The target is USG-1 protein homolog (usg) from Azotobacter vinelandii.

Target sequence: MSPAIDIAIVGATGTVGAAIVEILEERDFPVGQLHLLASPASAGKSVSFKGRNLRVKSIEAFDFAQVRLVFFAAGQAVTRQYASQARAAGCMLVDLSGALPLQQAPRVVAEVNPQVLEKLEAPCQVTSPASQVVALALALAPLRPLVRWRHLGVTACLPVSSLGREGVAELARQTTELLNGRPPKPRFFDRQIAFNLLGRVGDSDTAGHTGLERRLVEESRQVLDAPELKISVTCLMAPVFFGDSLSLAVQASQAIDPSAVRAALERAPGLELIEPDDCPTVIGDAVGQDVAYVGRVRTGVDDACELDLWIASDNVRKGSALNAVQLAELLIKQGR

Starting minibinder sequence: SEDQVMELFYRALRIWFIAFRLMRQGDKEGAIKKLEEALKIFEEIKRLDPSNPEIKELLKKIDELIEEVKRGDPNALEKVEEFLTELFEILYELMES

The predicted pose of the binder on its target:
């Protein structure tokens, strides 16, 4: 039996933070004291954990010396503000925001590159990558021995939950407005998202790329151990509440054998391959599940060196909270 | 507080989508469990906002729906799907209050 560990969850009132609490209980993680942290405005809320009611505390007054492990499940600004305090107190950090540099807090997907955790110097800092990187890495890592990759094209269809509860609320509100014959009033997005697609998520830099698109490139290279891989990414906002949907196009230097690809995907951990005549969906398959779903595996229309596939994954659970808890489980197993 | 009510509502919405999927897959027992989880969340919302008549009516409808699923009512799946409209309307009212 692993000894119990005192834990803090930063961003405990958000969708991902709440999912971390649920998964810690479901998996019987060896939790000692559990401290739920949020902004002062959210402090005082009550959350059930293993039959006990835990009160959410303000992060501003929290002494990180009380805990051994911290999950940062809030935005990047919060991680930047508090991560050095937690590290100075000797805490292991699992960041979900991506605010920490790749060299200090490497991106790890539990089923893909867990060996990276063995090389971390104490106190360990690790990042659970963007949920879209978790999904694509689960599908692409099994294929690395089969082909020599030249280019990866990614189109990521993001759910509004990727922007937190305000994104979810606005999609719900706009949908209701339109169905009741009222004009939608965008408040969180700068335009209508209900029954629409927004071809950009976040602001573009001077070269036209968003921060999220650049993050997906950098994190995918690190997780796949492919620093030379050329990657193009488009992130769009879809009128979907939960679940990432990704179109992947891999260009290889040699012809790809689709049956070898399917065999590799069938054996891949954290992944479920859908029947060839079907396509996974976030609502029909992925939401609430511990695996990512892959389908539509085929070579290019005119190019046997191209492989195309589709992924559906739960951005909150497998893509975020579950991967983060799996990283913590691996760190504990190493005696950290 | 209003933040706590909205957070609970977001959790219930997600659970409702899971319950709908389970019913479509024929997993009646799993769906009942998820609907009962949603009911507990709306009961907590009622405790935090006890004067809201929409929440009281919602709890009654969820209880009735759970019983219909348990009985194997052939229309239960459609009713779970249609209930999403009421959830969106309640969310809209909560955001406007």
């Amino acid at each position: 039996m692993s000894p119990a560990i005192d834990i803090a969850i930063v961003g405990a009132t958000g969708t991902v933070g709440a999912a971390i609490v649920e998964i810690l209980e479901e998996r019987d993680f060896p939790v000692g004291q559990l401290h739920l942290l949020a902004s002062p405005a959210s402090a005082g809320k009550s959350v059930s954990f293993k039959g006990r009611n835990l009160r959410v505390k303000s992060i501003e007054a929290f002494d990180f010396a009380q805990v051994r492990l911290v999950f940062f499940a809030a935005g990047q600004a919060v991680t930047r503000q508090y991560a050095s305090q937690a590290r100075a107190a000797g805490c292991m950090l699992v960041d979900l925001s991506g605010a920490l540099p790749l060299q200090q807090a490497p991106r790890v997907v539990a089923e893909v590159n867990p060996q990276v955790l063995e090389k971390l110097e104490a106190p360990c800092q690790v990042t659970s990558p963007a949920s879209q990187v978790v999904a694509l890495a689960l599908a692409l890592a099994p294929l690395r021995p089969l082909v020599r990759w030249r280019h990866l094209g990614v189109t990521a269809c993001l759910p509004v939950s990727s922007l937190g509860r305000e994104g979810v609320a606005e999609l719900a509100r706009q949908t209701t407005e339109l169905l009741n014959g009222r004009p939608p009033k965008p408040r969180f997005f700068d335009r209508q998202i209900a029954f629409n697609l927004l071809g950009r998520v976040g602001d573009s830099d001077t070269a036209g790329h968003t921060g999220l698109e650049r993050r997906l490139v950098e994190e995918s290279r690190q997780v796949l151990d492919a620093p030379e891989l050329k990657i193009s990414v488009t992130c769009l906002m879809a009128p979907v509440f939960f679940g990432d949907s990704l179109s992947l196009a891999v260009q290889a230097s040699q012809a790809i054998d689709p049956s070898a690809v399917r065999a590799a995907l069938e054996r891949a951990p954290g992944l479920e391959l859908i029947e060839p005549d079907d396509c996974p969906t976030v609502i029909g398959d992925a939401v609430g599940q511990d695996v990512a779903y892959v389908g539509r595996v085929r070579t290019g229309v005119d190019d046997a060196c191209e492989l195309d596939l589709w992924i559906a994954s739960d951005n909150v659970r497998k893509g975020s909270a579950l991967n983060a808890v799996q990283l913590a489980e691996l760190l504990i197993k190493q005696g950290r | 507080s209003e933040d706590q009510v909205m957070e609970l509502f977001y959790r219930a919405l997600r659970i409702w989508f899971i319950a709908f999927r389970l019913m479509r897959q024929g997993d009646k027992e799993g769906a009942i469990k998820k609907l009962e989880e949603a009911l507990k969340i709306f009961e907590e919302i009622k405790r935090l906002d006890p004067s809201n008549p929409e929440i009281k009516e919602l709890l009654k409808k969820i209880d009735e729906l759970i019983e219909e699923v348990k009985r194997g009512d052939p229309n239960a799946l459609e009713k779970v799907e249609e209930f999403l409209t009421e959830l969106f309307e309640i969310l809209y009212e909560l955001m406007e209050s």

All structures and binding effects described here are computed rather than measured.

The first design makes the swap R14W in helix 1 of the starting binder, which the model cannot place reliably on the target, so R14 has no known partner. The swap is predicted to be neutral. The binder remains unplaced, and the starting sequence is kept.

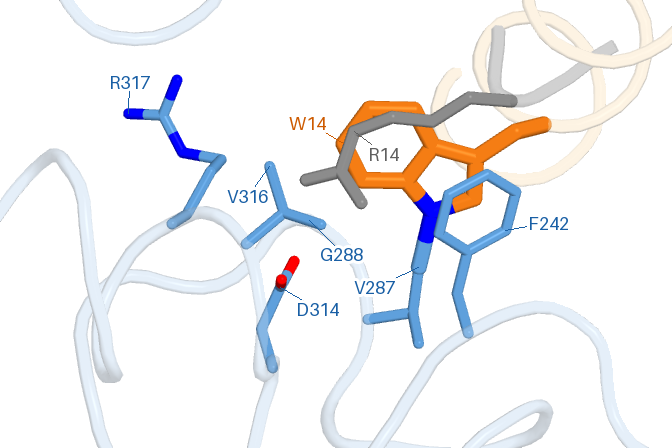
R14W with target F242, V287, G288, D314, V316 and R317, showing the old side chain in gray, the new one in orange and target residues in blue. These views use one predicted model apiece and draw its polar contacts as dashes; the text counts only contacts that most of the models share.

The next design pairs L39K in helix 2 with L59V in helix 3, again with no contacts to go on. By the model, it is no more likely to bind than the start. It finds no definite position either, and both swaps are dropped.

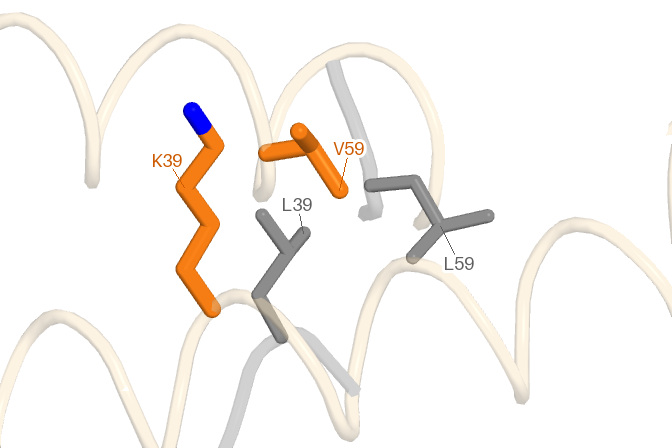
L39K and L59V, with no target residue close enough to draw.

L39K and L59V are tried again alongside F9W, which enlarges a helix 1 ring whose partners are unknown. The combination is predicted to be neutral. There is still no dependable interface to examine, and the start remains the best design so far.

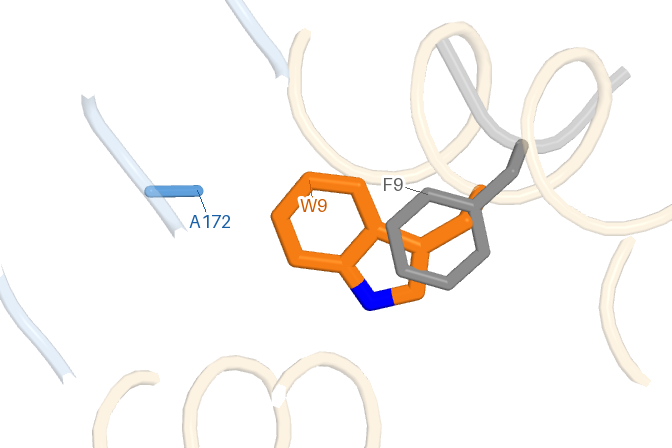
F9W with target A172.

Another design on the unplaced start combines K61I in helix 3 with L91F in helix 4. It is far more likely to bind, by the model, and becomes the best design so far. The binder now has a defined position, with F91 against target A169 and A172 and I61 making no lasting contact. Alanines leave room on a helix surface for a broad ring, so F91 is the more plausible cause, though this design does not separate the swaps.

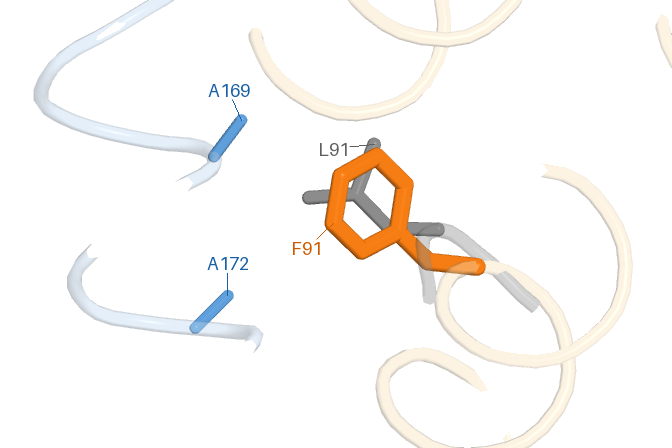
L91F with target A169 and A172.

With I61 and F91 carried forward, R24M replaces a helix 1 arginine that has no regular partner on the target. The swap is predicted to be neutral and is not kept. M24 finds no partner either, which may be why the charge matters little, although binder M6 loses contact with target R165.

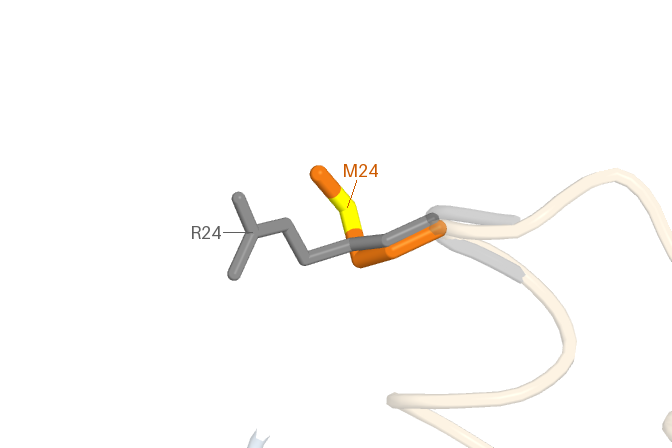
R24M, with no target residue in drawing range.

L39K, L59V and the reversal I61K together alter binder positions that do not engage the target. They are expected to hurt and are discarded. The new side chains also stay off the target, but binder M6 leaves target R165, and binder R21 loses a hydrogen bond to the backbone of target D285. A shift in how the helices sit together could be responsible, but no single swap can be blamed.

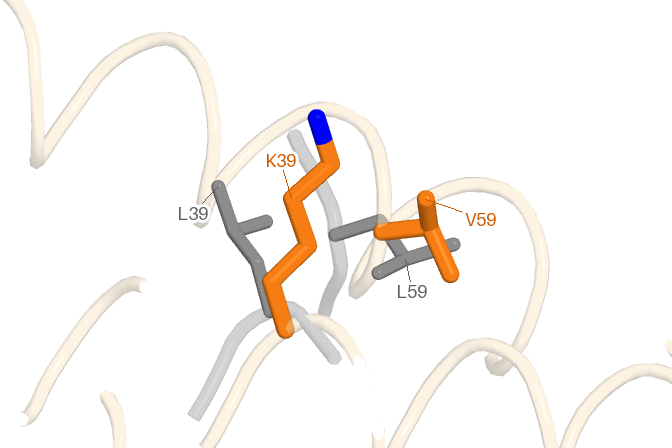
L39K and L59V, with no target residue near enough to show.

L59V next accompanies M95E in helix 4. L59 has no stable target contact, and M95 only grazes target R173. The pair is predicted to be strongly deleterious and is dropped. The model can no longer place the binder reliably. A glutamate near an arginine might suggest a salt bridge, but it also replaces a nonpolar side chain with one that is costly to bury. That cost, the smaller residue at binder position 59, or both may explain the loss.

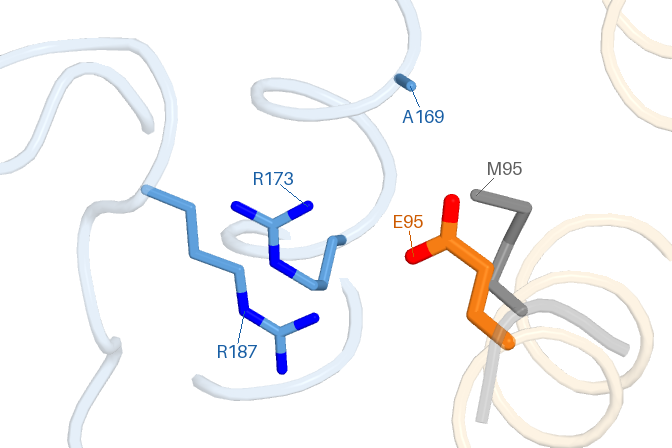
M95E with target A169, R173 and R187.

E7M changes a helix 1 glutamate that lies against target R165. The swap is expected to help, and it joins the best design so far. M7 keeps that contact and also reaches target T15, while binder D3 gains salt bridges to target K45 and R165. Methionine probably suits the threonine's methyl group and the arginine's hydrocarbon stem, leaving D3 to pair with the nearby charges.

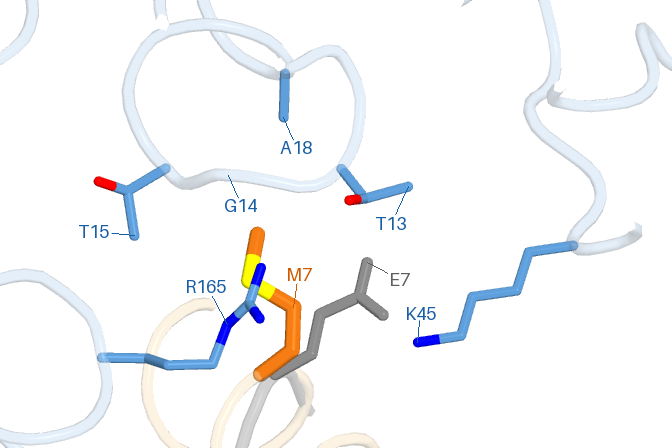
E7M with target T13, G14, T15, A18, K45 and R165.

The following design combines M7E with L59V and, in helix 4, T85W. M7 rests on target T15 and R165, whereas L59 and T85 have no steady partners. The result is less likely to bind, by the model, so none of the swaps is kept. E7 retains R165 and forms a salt bridge with target K45, and W85 meets target L179. Binder E2, F20 and Y92 pick up target R187, I283 and R182, respectively. However, position 7 loses target T15, binder D3 loses its salt bridges, and binder M6 parts from target R165. Undoing the arrangement around M7 plausibly outweighs the additions, though the other swaps may contribute.

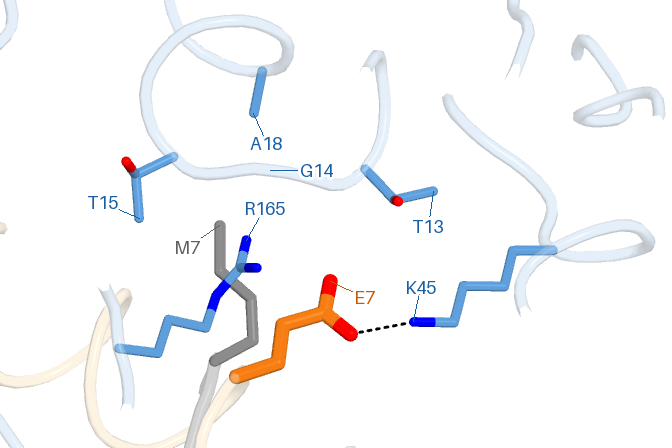
M7E with target T13, G14, T15, A18, K45 and R165.

L59V and the helix 4 swap F83L shrink two nonpolar residues, neither in regular contact with the target. The model rates the pair as probably deleterious, and it is left out. The replacements make no stable target contact, so the interface offers no explanation.

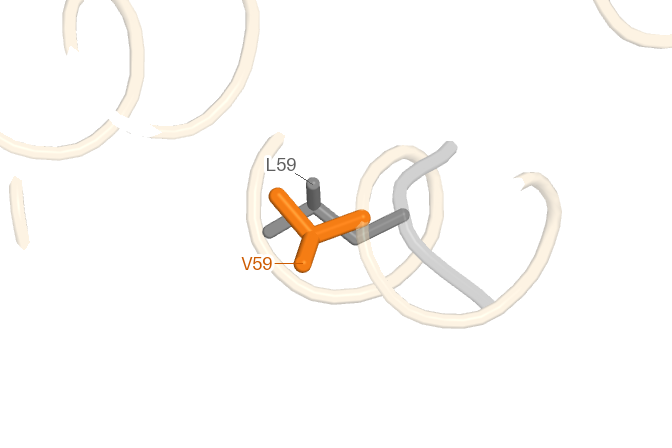
L59V, with no target residue close enough to draw.

F17Y and Y92L change an aromatic residue in each of helices 1 and 4. F17 nestles against target F241, F242 and I283, and Y92 lies along target R173, T176 and E177. The design is far less likely to bind, by the model, and both original residues stay. No reliable placement survives. The added hydroxyl may be unwelcome in a nonpolar patch, and leucine may be too small to cover the tyrosine's surface, but the two effects cannot be told apart here.

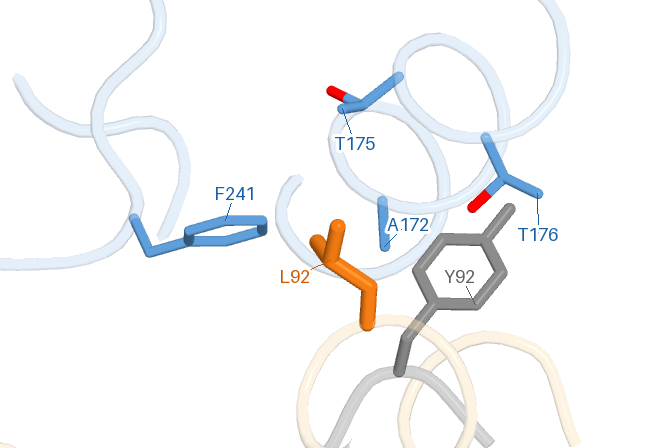
Y92L, with the old binder laid onto the new pose, beside target A172, T175, T176 and F241.

I45F replaces a helix 2 isoleucine that has no lasting contact with the target. It is predicted to be slightly beneficial and is carried forward in the best design so far. F45 does not engage the target either, so the contacts leave this small gain unexplained.

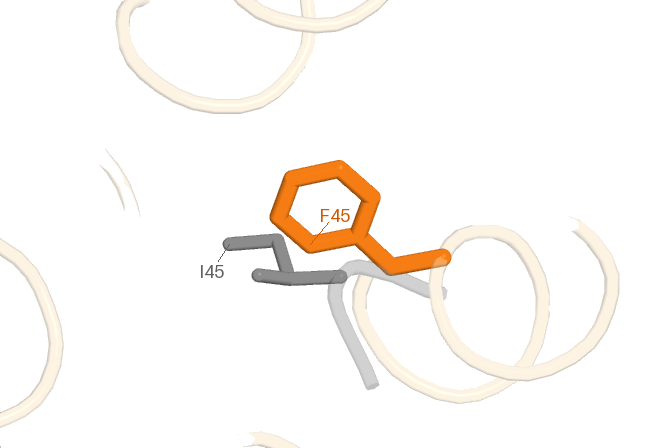
I45F, with no target residue in drawing range.

On this background, L39K and I61K put lysines at two binder positions without target partners. The pair is predicted to be neutral and is not adopted. Neither lysine holds on to the target, though binder D3 adds packing against target R165. Giving up I61 at no apparent cost supports F91 as the source of the earlier large gain.

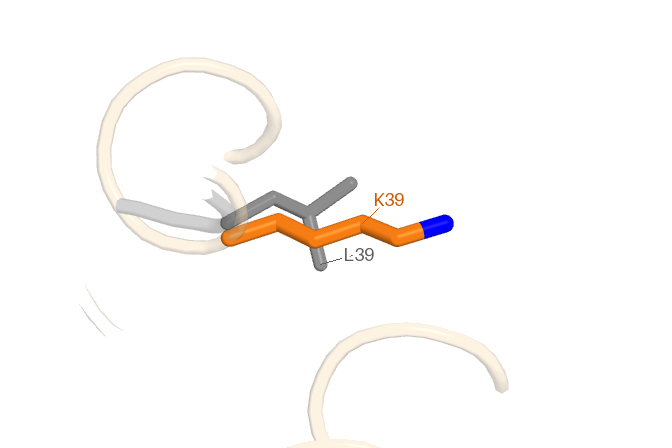
L39K, with no target residue near enough to show.

L39K and L59V, at leucines that still lack target partners, are now tried on the binder carrying M7, F45, I61 and F91. They are expected neither to help nor to hurt, and the leucines stay. The new residues remain off the interface, and a salt bridge that appears between binder E96 and target R187 brings no evident net advantage.

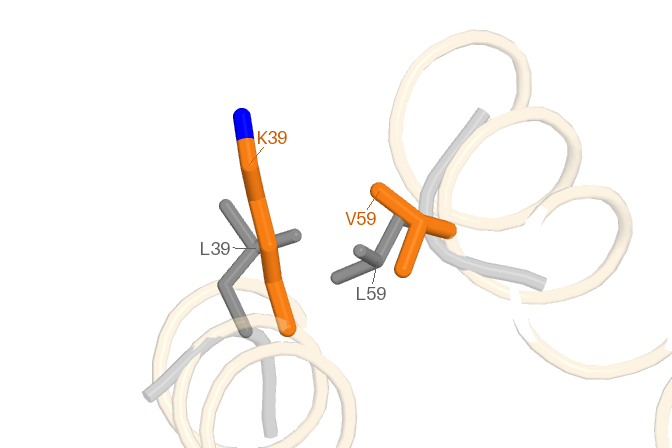
L39K and L59V, with no target residue close enough to draw.

V5L in helix 1 is combined with F83L, and neither old residue touches the target consistently. The design is about as likely to bind as the best design so far, by the model, and is set aside. Neither leucine gains a partner. Binder R21 loses its hydrogen bond to the backbone of target D285, which suggests that this bond is dispensable.

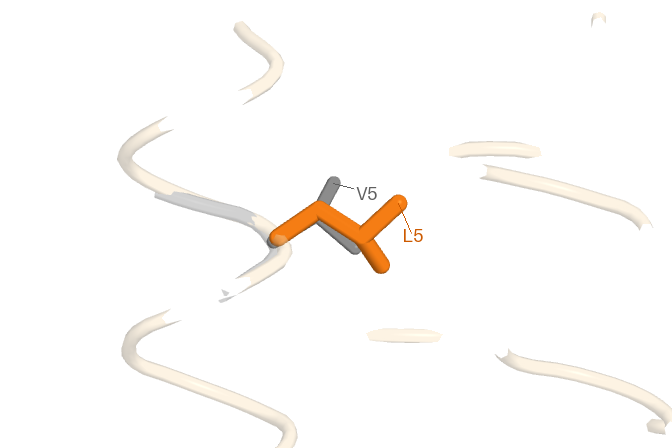
V5L, with no target residue in drawing range.

I18L and Q25Y both fall in helix 1, where I18 sits against target V287 and G288 and Q25 just brushes target G284. They are expected to hurt slightly and are not kept. Y25 hydrogen-bonds to target D285, and binder D3, R14 and F20 add packing on target R165, V316 and I283, respectively. But L18 touches only V287, and binder R21 loses both its contact with target G284 and its hydrogen bond to the V287 backbone. A poorer fit along this target loop, from either swap, may slightly outweigh the gains.

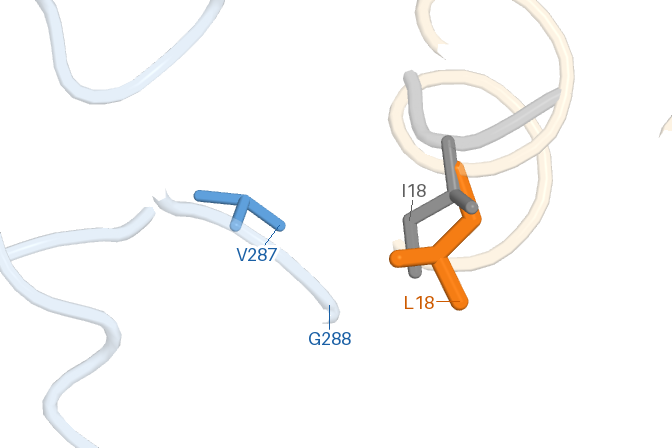
I18L with target V287 and G288.

Q4E and A12F in helix 1 come together with I61K, all at positions with no steady target contact. The set is predicted to be beneficial, and all three swaps are kept. None of the new side chains engages the target, yet helix 4 gains polar links: binder E89 and Y92 hydrogen-bond to target N180 and E177, respectively, and binder E96 forms a salt bridge with target R187. The effect seems indirect, perhaps a reseating of that helix, and cannot be assigned to one swap.

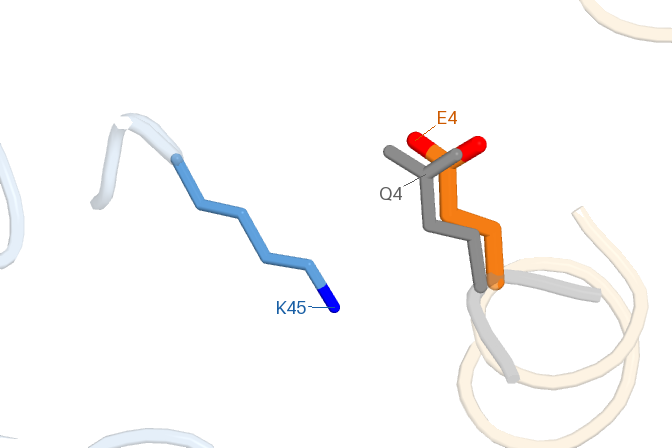
Q4E with target K45.

This design is the best overall and, by the model, far more likely to bind than the start. It carries Q4E, E7M, A12F, I45F and L91F, with position 61 back to its original lysine.

Final sequence: SEDEVMMLFYRFLRIWFIAFRLMRQGDKEGAIKKLEEALKIFEEFKRLDPSNPEIKELLKKIDELIEEVKRGDPNALEKVEEFLTELFEIFYELMES

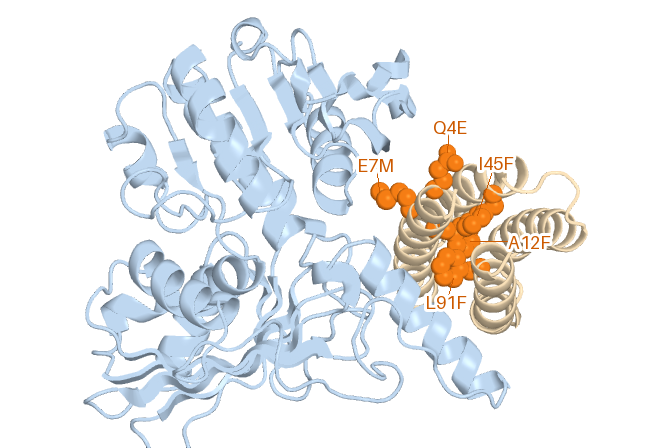
The whole final complex, with the target in pale blue, the binder in pale orange and side chains that differ from the start as orange spheres.

For this target, the predictions favor a binder that presents a nonpolar, largely aromatic face on helices 1 and 4. Binder Y10, L13, F17 and F88 gather around target F241 and F242. Binder M6, F9 and F91 cover the target helix around V168, A169 and A172, with phenylalanine apparently preferred to leucine at 91, and binder Y92 extends that cover to target R173, T176 and E177. At binder position 7, methionine is favored over glutamate for reaching target T15 as well as R165.

Around this face, the favored design matches the target's charges and polar groups. Acidic binder residues D3, E89 and E96 meet target K45 and R165, N180, and R187, respectively, and binder R14 pairs with target D314. Binder I18 and R21 follow the target loop from G284 to Q289, supplying a branched nonpolar side chain and a hydrogen bond to the backbone. Away from the interface, F45 is slightly favored, and E4, F12 and K61 are favored as a group.

The predictions argue most strongly against F17Y with Y92L and against M95E with L59V, and mildly against I18L with Q25Y. They also caution against judging a design by its added contacts, since new ones can arrive while predicted binding stays level or falls.